# Side-chain changes in a minibinder against a solute-binding protein

The target is a solute-binding protein family 3/N-terminal domain-containing protein from Actinomycetes: MSGVPRRWVAGLLGAMSLVLGGCGTFPADPDGTLDRVQGGVLRVGVSPSPPWTVVGAGDPAGIEPDLVRRFADGLQAQVTWQVGGEEMLIGELEHHRLDLVVGGLTEDSPWTDKAAITKPYTEGPDPAGKPVGRVMAAPMGENAFLLRLEKFLLEEASR

The starting binder has 84 residues: GLEEFLEKLKEKLKKLLSEEQVEEVLKVVRKAAEEGVSKEEAAYIAAVAAMMQKTEAGKQLGWKDRDKIAEEAKELYEEYLREQ

This is the structural model for those sequences.
Amino acid sequence: MSGVPRRWVAGLLGAMSLVLGGCGTFPADPDGTLDRVQGGVLRVGVSPSPPWTVVGAGDPAGIEPDLVRRFADGLQAQVTWQVGGEEMLIGELEHHRLDLVVGGLTEDSPWTDKAAITKPYTEGPDPAGKPVGRVMAAPMGENAFLLRLEKFLLEEASR
Amino acid sequence: GLEEFLEKLKEKLKKLLSEEQVEEVLKVVRKAAEEGVSKEEAAYIAAVAAMMQKTEAGKQLGWKDRDKIAEEAKELYEEYLREQ
């Protein structure tokens, strides 16, 4: 992943390990997603978008389900998968029935009014040859969860 | 001191946020500073508060602007801490 600028990696990295426990001073994540998922279940929506996500008879495969499984392992969480169309899955995320949506989403994603979109974790050309950043979608307002996911993705991209 | 830090941060935030949004971010950052948070915590808090303001407009704050706010808040807060 040599295409990731160092300033992307350096952004909030210093702050991410210091998730604030100041309940009376700072807003906590409203649904407590990170806390619930640790040691629990990560509910993941997957829309097909090879090679990012590959859907068949078994569990989803591809670049992003592999990353998701590793992320969940670091949280000691089990993963459940829900396959569907991108718009339907974002709706499930918006209504707090999913914790994460993947499907080769790009930084140009039209879902920023319904979901929190990660910093791009990788780049690759779109069909026109233009570099585009790939992102994942998390529940809006679940900032500790979002930033924990971003930290993981950027660390994996630097391998 | 604290008021100088907040005024400098206000000037940075006005480039990206409305006056009302800036005041909401500053309220949160002021509380954090009064509690003596680290510069990393202050950066995180400023960025998150700004993200929350932009969510109301139906569009998430872009990660470049988010990270820029975080870095600027960190630098200004570090200055403030050195002056204490």

The site combines target loops around T25–A28, D113–P120 and M140–G141 with a helical stretch from N143 to E150. The starting binder meets the target through its third and fourth helices and the loop between them.

All structures and outcomes here are computed, with no binding measurements behind them. Each step makes one change to the template, the best design so far.

## M52->N

How does M52->N rate as a change to binding? Beneficial, the prediction says.

In binder helix 3, M52 rests against target P27. Asparagine instead hydrogen-bonds to target N143, while binder V48 takes over the contact with P27. The gain may come from adding a polar partner while keeping the proline covered. N52 joins the template.

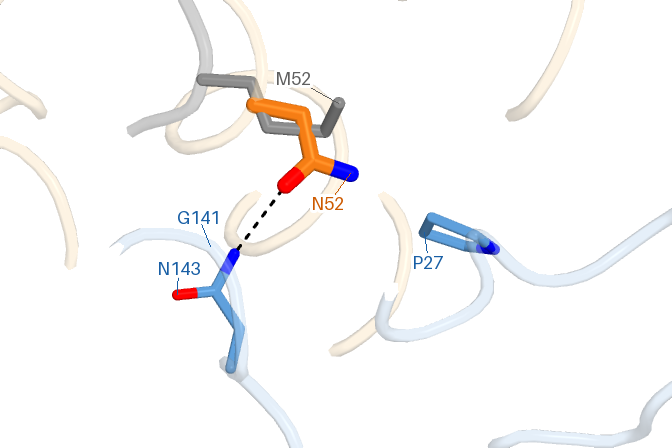
M52->N near target P27, G141 and N143, with the old side chain gray, the new one orange and target residues blue. In every panel, a dashed line is a polar contact in that particular model; some don't hold up in repeat predictions, and the text doesn't count them.

## R66->L

What happens to affinity when R66->L is introduced? Predicted affinity falls sharply.

R66, in binder helix 4, lies against target L147 and forms a salt bridge with target E150, although it is also near the like-charged target K119. The leucine variant cannot be placed reliably. Losing the salt bridge plausibly costs more than relieving the repulsion saves, and R66 stays.

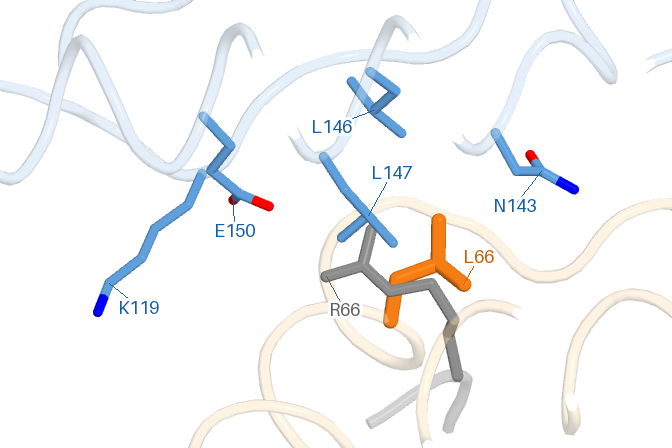
R66->L with target K119, L147 and E150.

## Q60->M

Should Q60->M be avoided? Yes, modelled binding drops steeply.

From the binder's loop, Q60 touches target M140 and hydrogen-bonds to the backbone of target G141. Methionine meets target A116 and M140 but lacks the amide for that bond, a likely reason for the loss. The binder shifts, and its K59 leaves target T112.

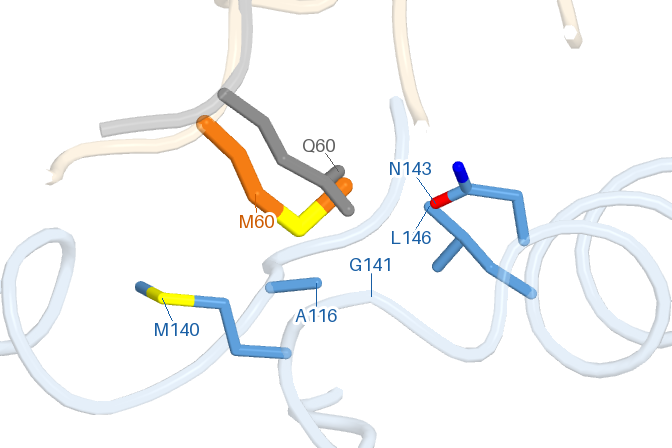
Q60->M with target A116, M140 and G141.

## K59->N

Would swapping in K59->N be an upgrade? No, it is predicted to be more of a wash.

Both residues at this binder loop position contact target T112 and D113. Asparagine adds a hydrogen bond to the D113 backbone, which perhaps only replaces one made with water. The template keeps K59.

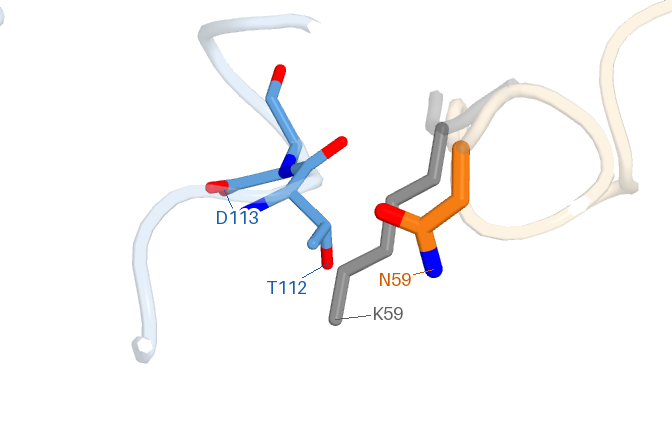
K59->N beside target T112 and D113.

## V48->I

How does V48->I rate? Most likely neutral, by the computation.

V48, in binder helix 3, sits against target P27 and N143. Isoleucine keeps both and, with one more carbon, reaches target L147. The extra nonpolar contact brings no clear benefit, so V48 stays.

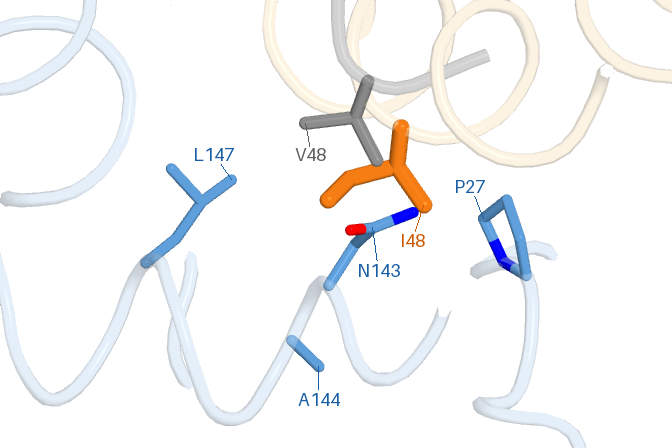
V48->I with target P27, N143 and L147.

## Q60->L

What does Q60->L do to affinity? Computed affinity falls.

Leucine touches target T112 in place of glutamine's contacts with target M140 and G141. As the binder moves, its V48 loses target N143 and its K59 loses target T112 and D113. Again, a nonpolar side chain seems a poor substitute for the loop's hydrogen bond.

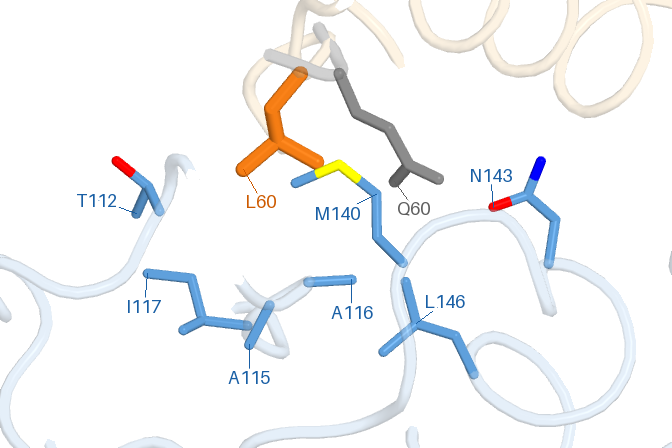
Q60->L with target T112, A116 and M140.

## A49->R

Is A49->R a change to avoid? Yes, predicted binding is far weaker.

A49, in binder helix 3, only grazes target P27. Arginine finds no lasting partner, the binder repositions, and its Y44 loses target M16. A long, charged side chain may be hard to accommodate here.

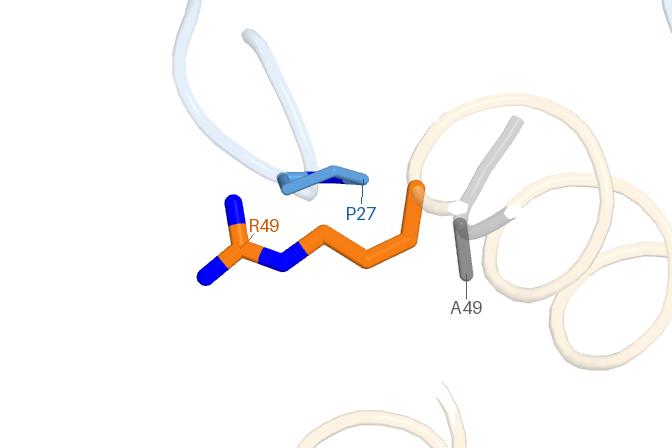
A49->R near target P27.

## Q60->R

Suppose Q60->R goes in: is that an upgrade? No, it is a large predicted downgrade.

The variant has no dependable bound arrangement, so its contacts cannot explain the result. Arginine can donate hydrogen bonds, but its length and charge may not suit glutamine's place beside target M140 and G141.

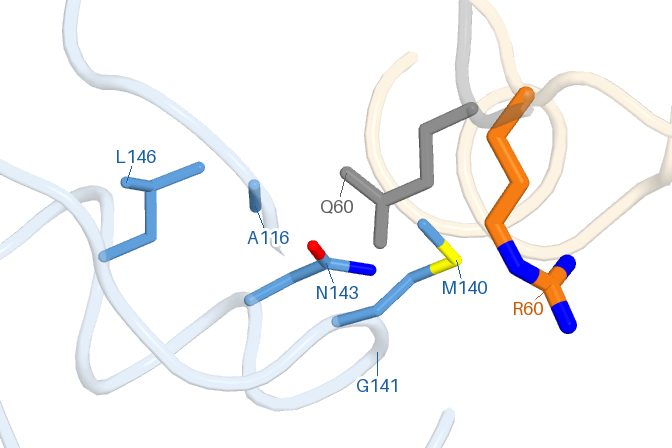
Q60->R, laid onto the earlier design's pose, with target A116, M140 and G141.

## A49->Y

How should A49->Y be rated? Harmful, according to the prediction.

Tyrosine presses on target P27, which alanine only brushes. Binder V28 also gains target F26, and binder E41 gains target V19. These added contacts do not explain the loss, though the arginine and tyrosine results together suggest that position 49 suits a small residue. A49 stays.

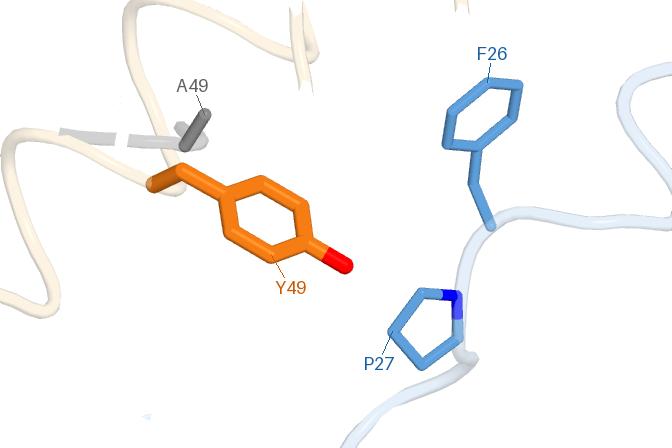
A49->Y beside target F26 and P27.

## M51->S

Where does affinity go with M51->S? It is predicted to fall a long way.

M51, in binder helix 3, lies against target N143, which the short serine scarcely reaches. The binder shifts, separating its K59 from target T112 and D113 and its Q60 from target M140. Methionine's reach may help seat the neighbouring loop.

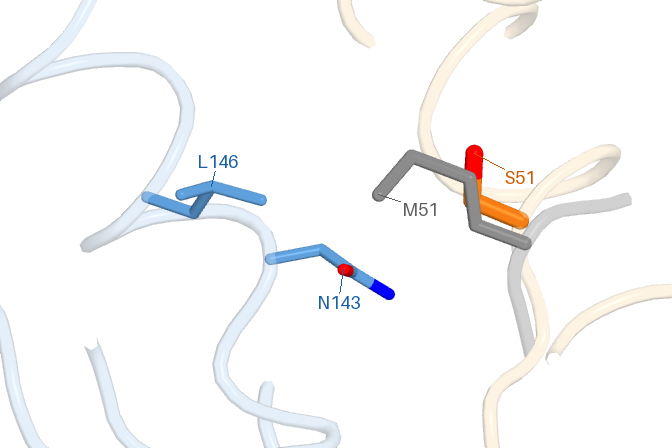
M51->S with target N143 and L146.

## T55->A

Should T55->A be avoided? No, it greatly boosts predicted binding.

T55, in binder helix 3, has no consistent target contact, and alanine only skims target M140 and G141. The larger differences lie nearby. Binder Q60 gains target A116 and now hydrogen-bonds to the backbone of target I117, while binder M51 gains target L147. In exchange, binder V48 gives up target N143, and binder K59 gives up target T112 and D113.

Removing the branched threonine probably lets its neighbours settle more favorably. The template now carries N52 and A55.

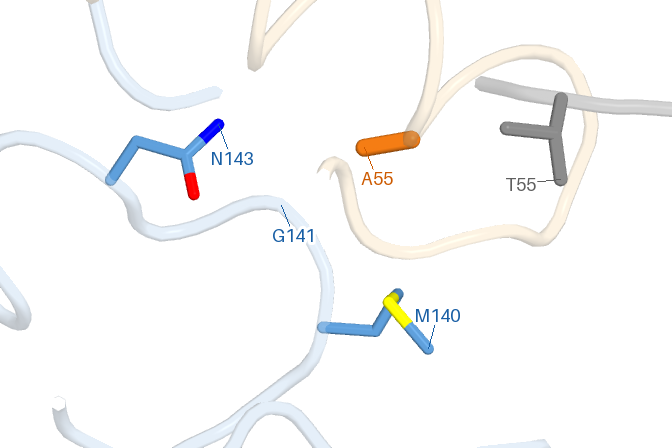
T55->A, with the old binder laid onto the new pose, near target M140, G141 and N143.

## Q60->M with A55 in place

Would Q60->M be an upgrade on this template? No, it is a modelled downgrade.

Binder Q60 now touches target A116 and M140 and bonds to the I117 backbone. Methionine lies against target T112, A116 and I117, but this packing apparently cannot repay the lost hydrogen bond.

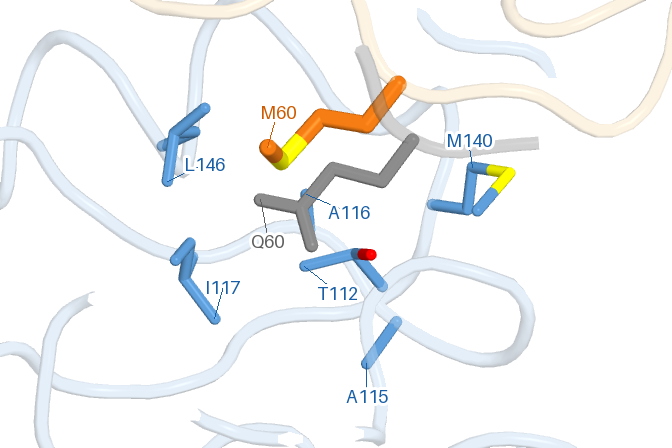
Q60->M with target T112, A116, I117 and M140.

## Q60->G

How does Q60->G rate for binding? Very harmful, the computation suggests.

Glycine gives up the side-chain contacts with target A116, I117 and M140, although its backbone bonds to that of target T112. The binder moves, and its M51 loses target L147. A hydrogen bond in another place does not seem to replace glutamine's.

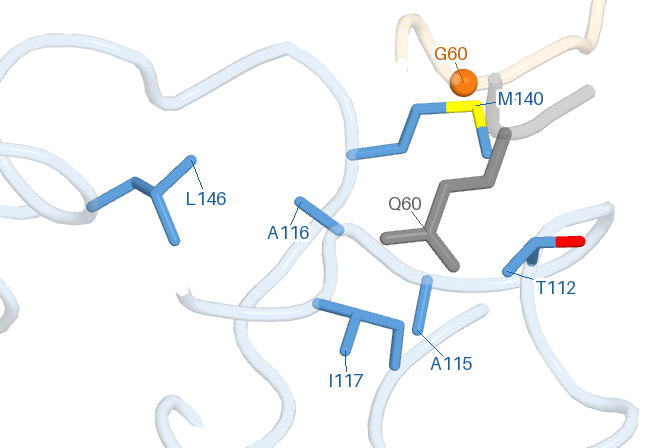
Q60->G with target T112, A116, I117 and M140.

## M51->F

What happens to affinity with M51->F? Expected affinity falls steeply.

Phenylalanine keeps methionine's contact with target N143 but trades target L147 for A116. Binder V48 gains target N143 and binder A55 gains target M140, while binder Q60 loses M140 and binder R66 loses L147. With serine seemingly too short, the rigid ring may be too bulky, and the flexible M51 stays.

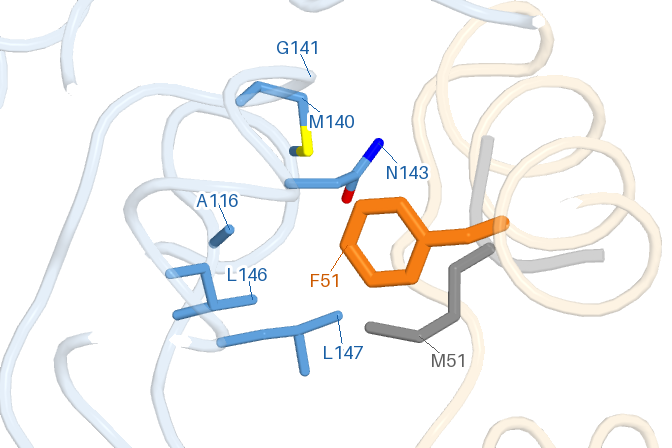
M51->F with target A116, M140, N143 and L147.

## Q60->V

Is Q60->V one to avoid? Yes, computed binding drops heavily.

Valine retains target M140 but loses target A116 and the bond to I117, and the binder changes position. Short and nonpolar, it fits the inference that this loop position needs both glutamine's reach and its neutral amide.

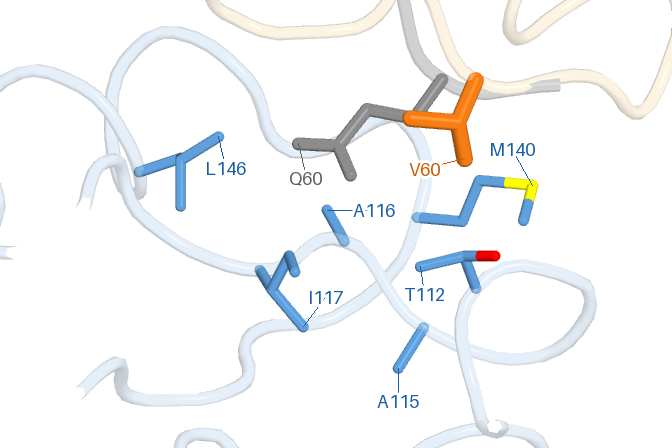
Q60->V with target A116, I117 and M140.

## A55->I

Suppose A55->I is swapped in: is binding upgraded? No, the prediction is a downgrade.

Isoleucine makes fuller contact with target M140 than alanine does, and binder V48 regains target N143, but binder M51 loses target L147. The last two features echo the threonine version, suggesting that a branched side chain at 55 hinders the seating alanine allows. A55 stays.

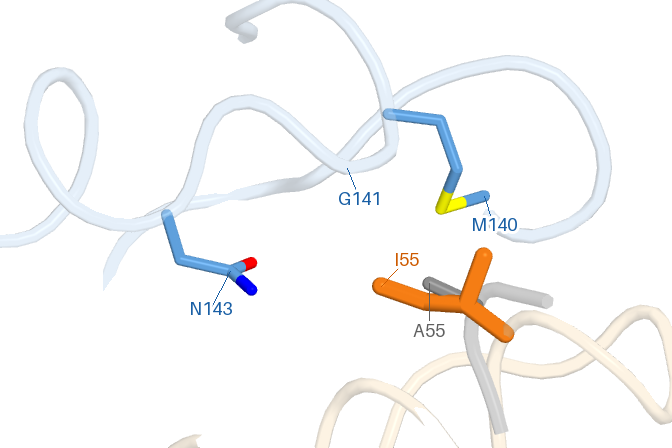
A55->I near target M140, G141 and N143.

## What the target wants

The best design carries M52->N and T55->A. It is predicted to bind far better than the start, with a confidently modelled interface.

Its sequence is: GLEEFLEKLKEKLKKLLSEEQVEEVLKVVRKAAEEGVSKEEAAYIAAVAAMNQKAEAGKQLGWKDRDKIAEEAKELYEEYLREQ

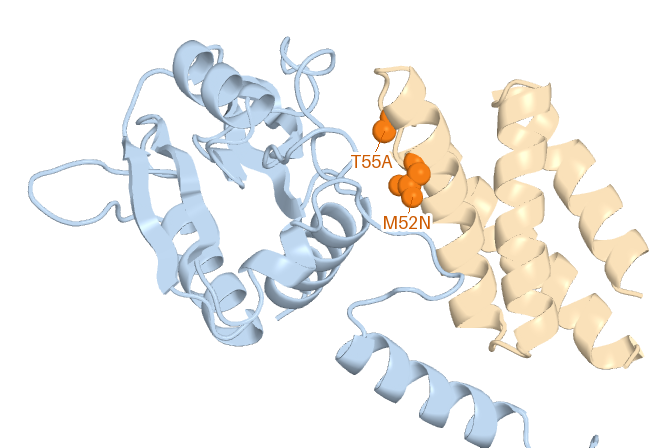
The final complex, with the target pale blue, the binder pale orange and the side chains changed by M52->N and T55->A as orange spheres.

In binder helix 3, the predictions favor a flexible methionine at 51 against target N143 and L147, an asparagine at 52 bonding to N143, and small alanines at 49 and 55. In the binder loop, they favor glutamine at 60, bonded to the target backbone, over every replacement tried. In helix 4, they favor keeping arginine at 66, paired with target E150.

Other modelled contacts go untested. Binder V28, K31, E35 and I45 cover target T25–P27, binder Y44 meets target L147, binder W63 rests on target K119 and P120, and binder D67 forms a salt bridge with K119.

The predictions tolerate isoleucine at binder position 48 and asparagine at 59. They disfavor bulk at 49, branching at 55, serine or phenylalanine at 51, and giving up the polar bonds at 60 or 66 for nonpolar side chains.